Mutating a nanobody against ribosomal protein uS19

The target is small ribosomal subunit protein uS19 from Synechococcus sp.

Target sequence: MGRSLKKGPFIADSLLRKLEKQNDNDDKSVIKTWSRASTILPMMIGHTIAVHNGKSHIPVFITEQMVGHKLGEFAPTRTFKGHIKDKKGGR

Starting nanobody, numbered sequentially like the target: EVQLVESGGGVVQPGGSLRLSCAASGFTISEYPMYWYRQAAGIERELIASILSSGRTAYVDSVKGRFTISRDNSENTMYLQMNSLRAEDTGLYYCARTQYPSPRRSSKGYNYPGYWGQGTLVTVSS

Predicted structure:
């Protein structure tokens, strides 16, 4: 079981450190991260994590149902997804 | 139709205060996560504060302790109280709403705010 902490769920060190500090201090800061590969852990529930998608930090409020998924799943990086929708102009 | 209209921007000296308002129509403001963003010249829009449907608030470090997001559900209006303003707070301030009440995985939708106001300009100059 300990081995999975080192290999299974990945979490960026800087993100983990901010979460631990906030949980210890009852802090309500938005956490900005570029770590789309970090796994959503139970300790993240209730935080707002702004995940970078290559263009913008996407605010993601963490709920219990999200645990086990990766942050990037909630901040898509796509050029454009699926079939082309002709929403031209802005992004 | 969803509409967001910001107001309350203006010119203020460093150390001053402003209160921004975001009047919402077409939805009940307490049912969605709501955000304040700002955009300085030459910079991408930056998230600065959030208020969730539960009323829980969060702030980026650069404004924490100086700005307070709140809402009045009876007025269907969100607010941003800005105190101890600094030159770096100058910018166009937007309120924004997500497309969905809860975060979605990419295959099921987008979590970047889909509804925006026109913005209200805040200038902090000495």
């Amino acid at each position: 079981m300990g081995r999975s902490l080192k290999k299974g769920p990945f979490i960026a060190d800087s993100l983990l450190r901010k979460l631990e500090k906030q949980n210890d201090n009852d802090d309500k800061s938005v956490i900005k991260t570029w770590s789309r590969a970090s796994t959503i852990l139970p300790m993240m529930i209730g935080h707002t994590i702004a995940v970078h998608n290559g263009k913008s930090h996407i605010p993601v409020f963490i709920t219990e149902q999200m645990v086990g998924h990766k942050l990037g799943e909630f901040a898509p990086t796509r050029t454009f997804k699926g079939h082309i929708k002709d929403k031209k102009g802005g992004r | 139709e969803v509409q967001l209209v910001e107001s309350g921007g203006g010119v203020v000296q460093p150390g001053g205060s402003l209160r921004l308002s975001c009047a919402a129509s077409g939805f009940t403001i307490s049912e969605y996560p709501m955000y304040w963003y700002r955009q300085a010249a030459g910079i991408e829009r930056e998230l600065i504060a959030s208020i969730l449907s539960s009323g829980r608030t969060a702030y980026v470090d650069s404004v924490k302790g100086r700005f307070t997001i709140s809402r009045d559900n009876s007025e269907n209006t969100m607010y941003l109280q800005m105190n101890s303003l600094r030159a770096e707070d100058t910018g166009l301030y937007y309120c924004a709403r997500t497309q969905y009440p809860s975060p979605r995985r990419s295959s099921k939708g987008y979590n970047y705010p889909g509804y925006w106001g026109q913005g209200t300009l805040v200038t902090v100059s000495s």

All structures and binding outcomes here are computed predictions, and none has been measured experimentally.

The variant Thr57Ile+Arg104Gly+Tyr110Pro is predicted to bind far worse than the starting design, which remains the incumbent, or best design so far. In the nanobody's CDR3 loop, Tyr110 lies against target Pro76 and Arg78 and hydrogen-bonds to the latter, whereas Thr57 and Arg104 only graze the target. The variant cannot be placed reliably. Proline removes an aromatic ring and glycine loosens the backbone, so the loop may be disturbed.

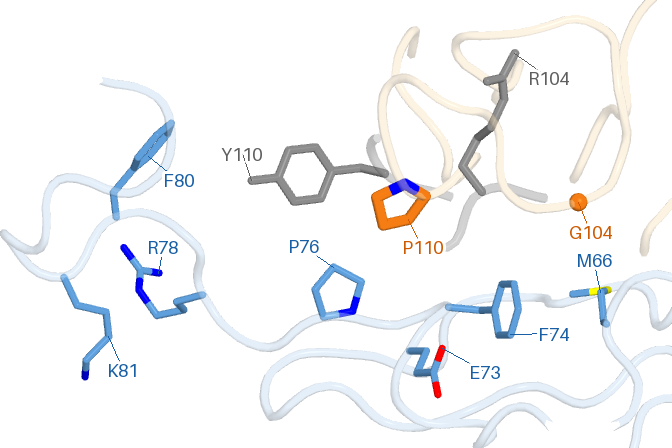
Tyr110Pro and Arg104Gly, with old side chains gray, new ones orange, and target residues including Glu73, Phe74, Pro76 and Arg78 blue. These views use one predicted model apiece and draw its polar contacts as dashes; the text follows the consensus of the predictions, so the two can differ.

Ala58Phe+Arg105Leu+Tyr110Trp is also predicted to bind far worse and is dropped. The incumbent's Arg105 rests on target His69, Glu73 and Phe74 and forms a salt bridge with that glutamate, which leucine cannot do. No dependable complex emerges to show whether the lost charge or the two bulkier side chains matter more.

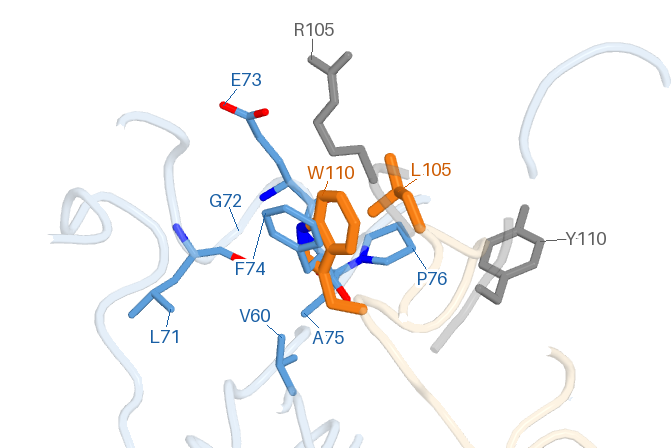
Tyr110Trp and Arg105Leu laid onto the incumbent's pose, near target Glu73, Phe74 and Pro76.

With Leu52Gln+Arg56Tyr+Ser106Asn, predicted binding is worse, and the starting design stays. Its Leu52 contacts target Phe61, its Arg56 hydrogen-bonds to the backbone of target Gly46, and its Ser106 pairs backbones with target Glu73. The variant's placement is uncertain, but polar glutamine is plausibly a poorer neighbor than leucine for an aromatic ring.

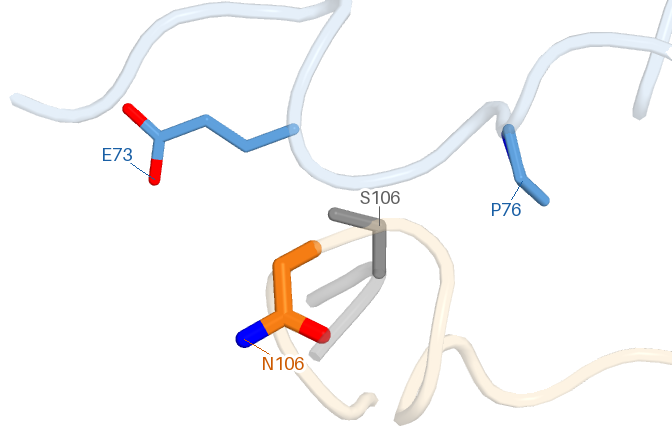
Ser106Asn beside target Glu73 and Pro76.

Ser106Tyr+Ser107Ile is predicted to bind far better and becomes the incumbent. Where Ser106 sat against target Glu73 and Pro76, the tyrosine lies on target His69 and Phe74, hydrogen-bonds to target Glu73, and makes a backbone hydrogen bond with target Gln65. A ring with a polar tip seems suited to this mixed aromatic and charged patch. Ile107 brushes target Phe74, whereas serine had no lasting contact.

The nanobody also shifts, giving up some contacts while its framework residues Tyr37 and Glu44 gain hydrogen bonds to the target's His57 backbone and His52, respectively. The benefit may therefore extend well beyond the mutated pair.

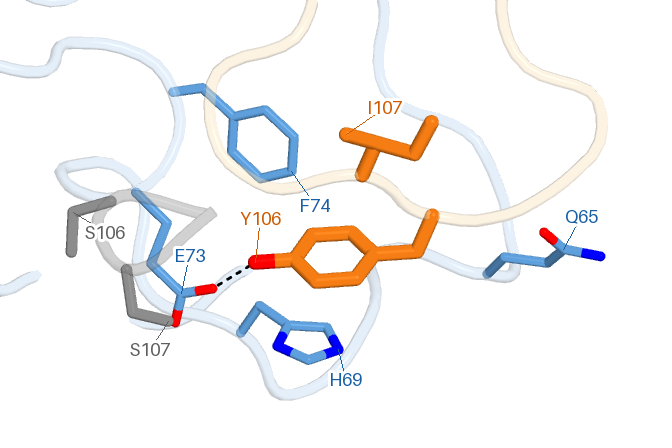
Ser106Tyr and Ser107Ile near target Gln65, His69, Glu73 and Phe74, with the old binder laid onto the new pose.

Against this incumbent, Gly109Leu+Asn111Gly is predicted to bind far worse and is set aside. Binder Gly109 pairs backbones with target Glu73, and binder Asn111 hydrogen-bonds to the backbone of target Pro59 and Phe74. The variant finds no convincing position. In the present loop arrangement, leucine may not fit where glycine does, and removing the asparagine side chain may release a tether.

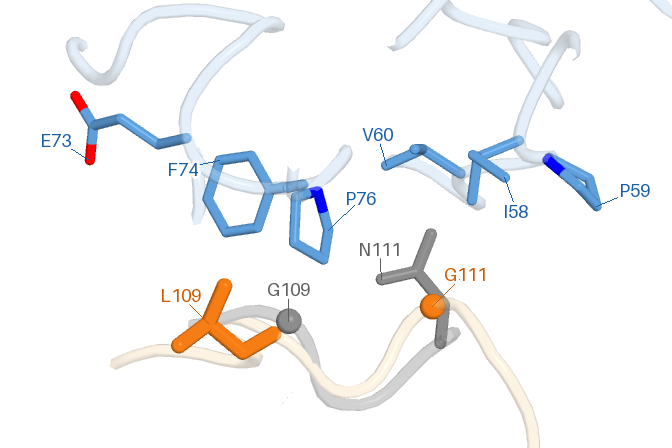
Asn111Gly and Gly109Leu near target Pro59, Glu73 and Phe74.

Gly109Leu+Tyr110Leu+Asn111Gly likewise gives far worse predicted binding than the incumbent and is discarded. It repeats the previous pair and also replaces binder Tyr110, which now lies on target Met66 and Phe74. The complex is again uncertain, so a smaller hydrophobic residue between the two mutations does not rescue them.

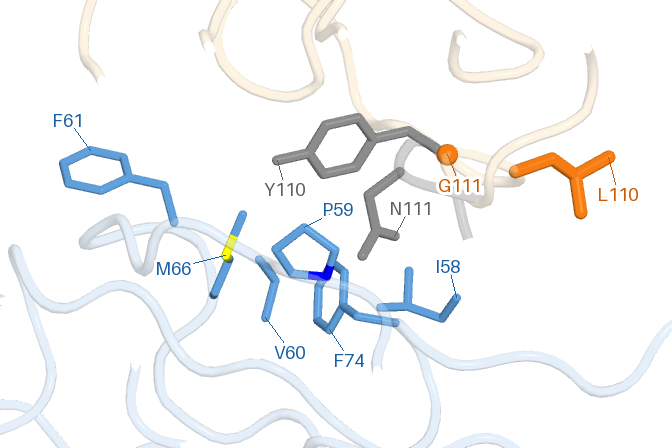
Asn111Gly and Tyr110Leu laid onto the incumbent's pose, near target Pro59, Met66 and Phe74.

Tyr59Val+Tyr106Ser is predicted to bind far worse, leaving the incumbent in place. Binder Val59 keeps the backbone hydrogen bond with target Val30, but Ser106 holds none of the tyrosine's contacts with target Gln65, His69, Glu73 and Phe74. Losing the ring at 106 is the likelier cause, although the two mutations are not tested separately.

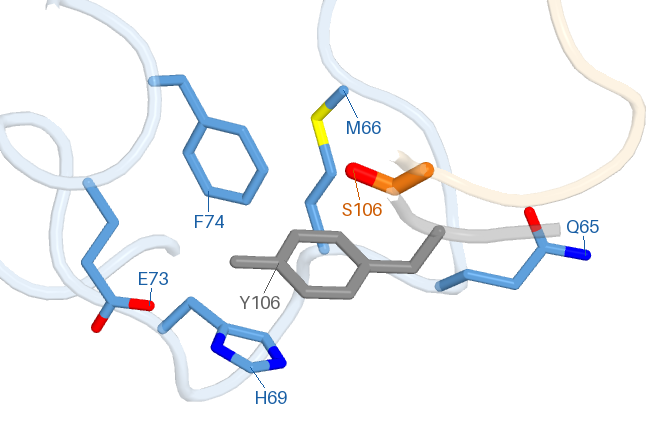
Tyr106Ser near target Gln65, His69, Glu73 and Phe74.

The variant Glu31Asp+Gln99Leu+Gly109Leu is predicted to bind better and takes over as incumbent. Binder Leu99 settles on target Phe80, which glutamine only grazed, and Leu109 trades glycine's backbone bond with target Glu73 for contact with target Pro76 and Phe80. Binder position 31 makes no lasting contact either way. Covering the phenylalanine with two nonpolar side chains plausibly helps.

The pose shifts again: binder Tyr106 loses most of its contacts, while Ile107 meets target Met66 and Phe74 and binder Lys108 forms a salt bridge with target Glu73. Gly109Leu appeared in two rejected variants, so a mutation cannot be judged apart from its companions.

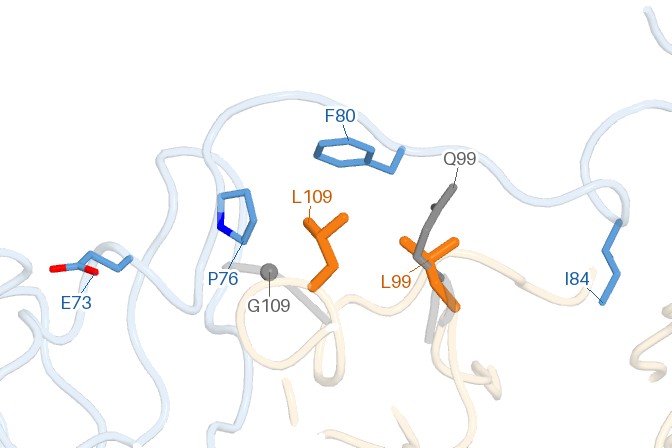
Gln99Leu and Gly109Leu near target Glu73, Pro76, Phe80 and Ile84.

For Tyr35Trp+Ala58Val+Tyr112Val, the prediction is far worse binding, and none of the three is kept. The incumbent's Tyr35 touches target Pro59, its Ala58 touches target Thr48, and its Tyr112 spans target Pro76, Thr79 and Phe80. Valine may be too short to cover that stretch, and the two enlarged residues may crowd their partners, but there is no trustworthy pose to check.

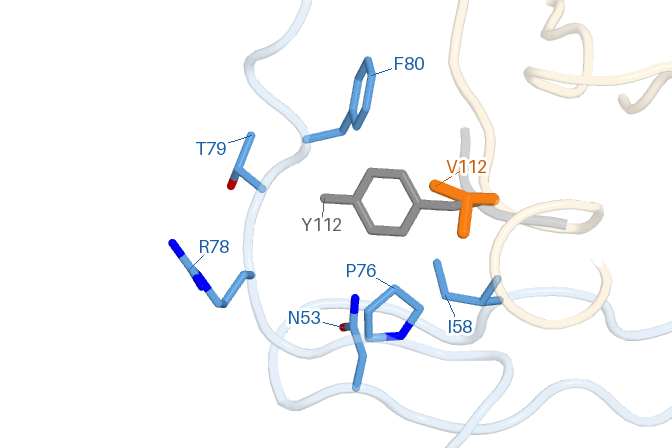
Tyr112Val near target Pro76, Arg78, Thr79 and Phe80.

Tyr100Leu+Arg104Ser+Tyr110Leu is predicted to bind better and is carried forward as the incumbent. None of these positions holds a steady contact with the target, either just before or after mutation. Elsewhere, binder Ile107 leaves target Met66 and binder Leu109 leaves target Pro76. The contacts do not explain the gain, though an effect on loop shape is possible.

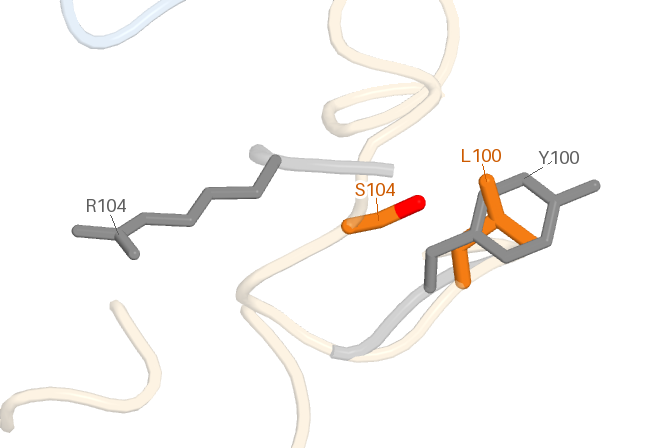
Tyr100Leu and Arg104Ser, with no target residue near enough to draw.

Thr98Ala+Pro103Ser+Asn111Gly leaves predicted binding about the same, so the incumbent stays. Binder positions 98 and 103 do not engage the target. Asn111 hydrogen-bonds to the backbone of target Pro59 and lies against it and target Val60, whereas glycine only skims the surface. Renewed contacts from binder Leu109 and Tyr112 to target Pro76 may compensate, and in this setting the asparagine appears dispensable.

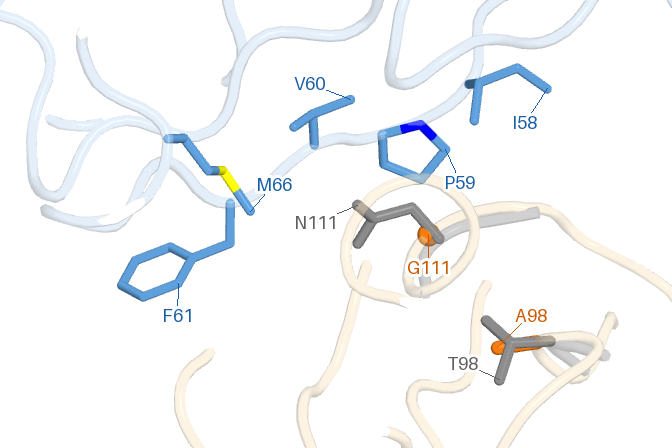
Asn111Gly and Thr98Ala, shown with target Ile58, Pro59 and Val60.

Leu109Tyr+Asn111Trp is predicted to bind worse and is not adopted. Tyr109 extends leucine's contact with target Phe80 to target Pro76 and Thr79. Trp111 reaches target Val60, Phe61 and Met66 but gives up asparagine's hydrogen bond. The neighboring binder Tyr112 loses its bonds to the target backbone, suggesting that the larger rings push the loop out of position despite their broader contact.

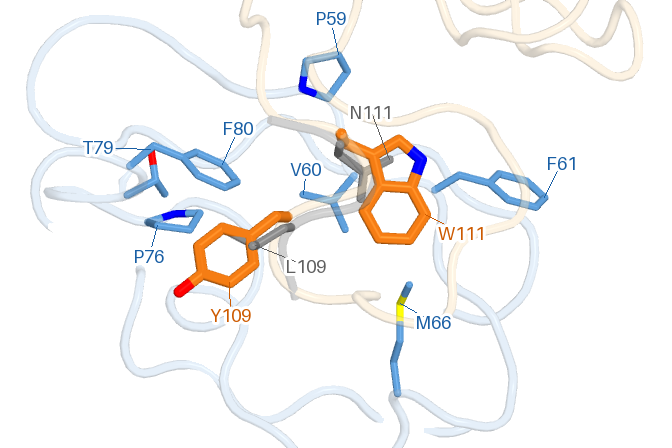
Asn111Trp and Leu109Tyr near target Val60, Phe61, Met66, Pro76 and Phe80.

With Leu99Gln+Ile107Ala+Lys108Arg, the nanobody is predicted to bind far worse, and the incumbent is retained. Arg108 preserves the salt bridge to target Glu73 and adds a hydrogen bond to target His69. However, Ala107 scarcely reaches target Phe74, where isoleucine covered both it and target Gln65, and polar Gln99 replaces leucine against target Phe80. Poorer hydrophobic packing probably outweighs the added bond.

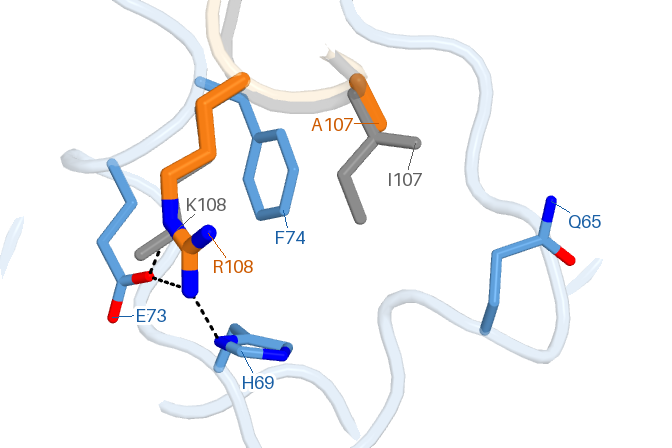
Lys108Arg and Ile107Ala near target Gln65, His69, Glu73 and Phe74.

Tyr35Phe+Tyr59Arg+Tyr112Met is predicted to bind far worse and is rejected. Binder Phe35 still meets target Pro59, and binder Arg59 keeps the backbone pairing with target Val30 while adding a hydrogen bond to target Ser29. The clearest loss is at 112. Tyrosine lay on target Thr79 and Phe80 and bonded to the backbone of target Arg78 and Phe80, whereas methionine lies on target Ile58 and Pro76. A flexible chain may be a poor substitute for the ring.

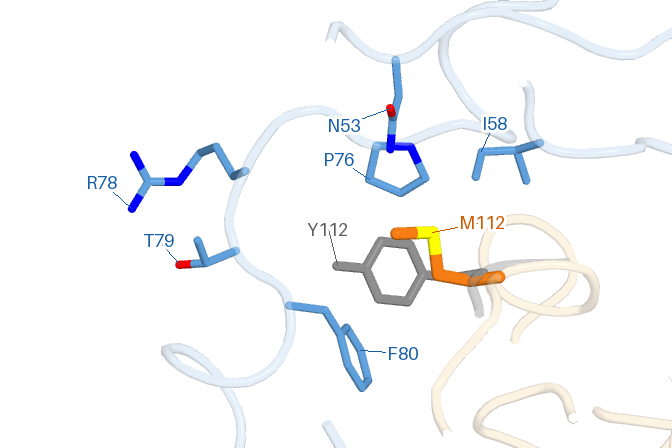
Tyr112Met near target Ile58, Pro76, Thr79 and Phe80.

Ser50Thr+Tyr59Thr+Tyr112Phe is predicted to bind about as well as the incumbent, which keeps its place. Thr50 contacts target Pro59 more fully than serine did, and Thr59 maintains the backbone bond with target Val30. Phe112 lacks tyrosine's hydrogen bonds but rests on target Pro76 and Phe80. The ring therefore seems more important than the hydroxyl, although Thr50 could be masking a loss.

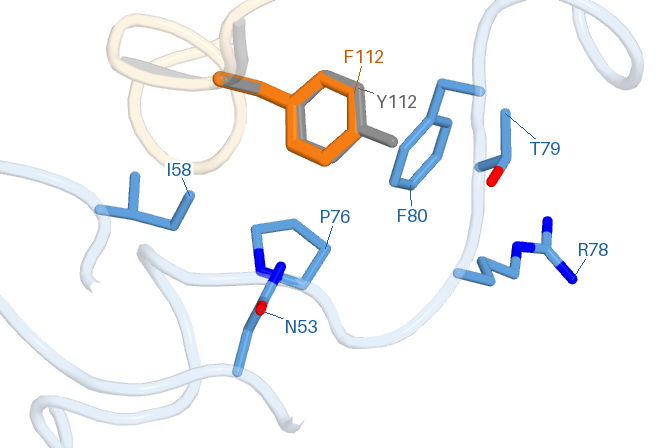
Tyr112Phe near target Pro76, Arg78, Thr79 and Phe80.

Ile107Val+Tyr112Ser+Tyr115Ala makes predicted binding far worse and is dropped. All three side chains shrink: Ile107 against target Gln65 and Phe74, Tyr112 against target Thr79 and Phe80, and Tyr115 at the edge of target Gly82. The variant has no reliable placement, plausibly because it withdraws packing from both target phenylalanines at once.

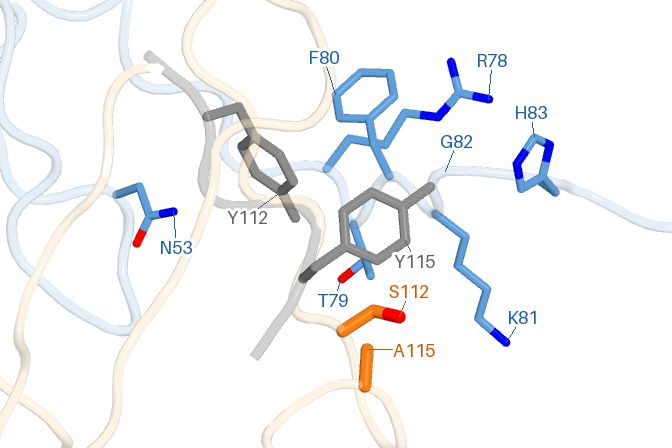
Tyr112Ser and Tyr115Ala laid onto the incumbent's pose, near target Arg78, Thr79, Phe80 and Gly82.

Leu99Phe+Lys108Ser+Leu109Asp is predicted to bind far worse, and the incumbent stands. Serine cannot replace the salt bridge from Lys108 to target Glu73, aspartate would put a charge where Leu109 meets target Phe80, and phenylalanine may crowd the place of Leu99 on target Phe80 and Gly82. Without a credible complex, these remain possible causes.

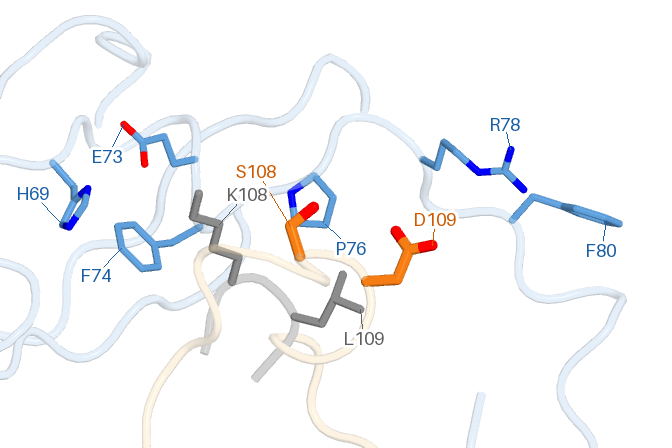
Lys108Ser and Leu109Asp near target Glu73, Phe74, Pro76 and Phe80.

The best design overall carries Glu31Asp+Gln99Leu+Tyr100Leu+Arg104Ser+Ser106Tyr+Ser107Ile+Gly109Leu+Tyr110Leu. It is predicted to bind far better than the starting nanobody, with a confidently modelled interface.

Its sequence is: EVQLVESGGGVVQPGGSLRLSCAASGFTISDYPMYWYRQAAGIERELIASILSSGRTAYVDSVKGRFTISRDNSENTMYLQMNSLRAEDTGLYYCARTLLPSPSRYIKLLNYPGYWGQGTLVTVSS

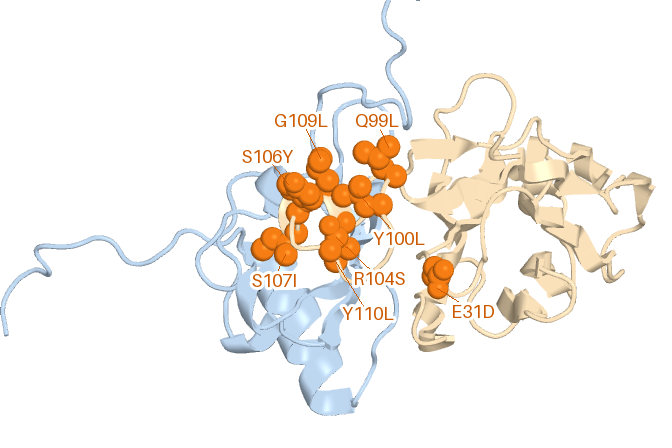
The whole final complex, with the target pale blue, the binder pale orange, and side chains that differ from the start as orange spheres.

The predictions favor a binder whose CDR3 covers two target phenylalanines. Around target Phe80, they favor leucines at binder positions 99 and 109 and an aromatic ring at 112, either tyrosine or, in the combination tried, phenylalanine. At target Phe74, they favor a substantial hydrophobic residue such as Ile107, beside a positive charge at 108 that pairs with target Glu73. Binder Tyr106 accompanies the largest predicted gain but has no steady contact in the final interface.

The rest of the modelled interface lies largely on and around the target's strands. Binder Tyr35, Leu47 and Asn111 meet target Pro59, and binder Leu52 and Arg56 meet target Phe61. Binder Glu46 and Lys64 form salt bridges with target Lys32 and Asp27, while binder Tyr37 and Glu44 supply hydrogen bonds. Binder position 59 holds target Val30 through its backbone with every side chain tried.

The predictions disfavor combinations that shrink 107, remove the ring at 112, put polar or charged residues against target Phe80, or place large rings at both 109 and 111. Because every variant carries several mutations and the pose moves along the way, each preference is an inference tied to the surrounding loop.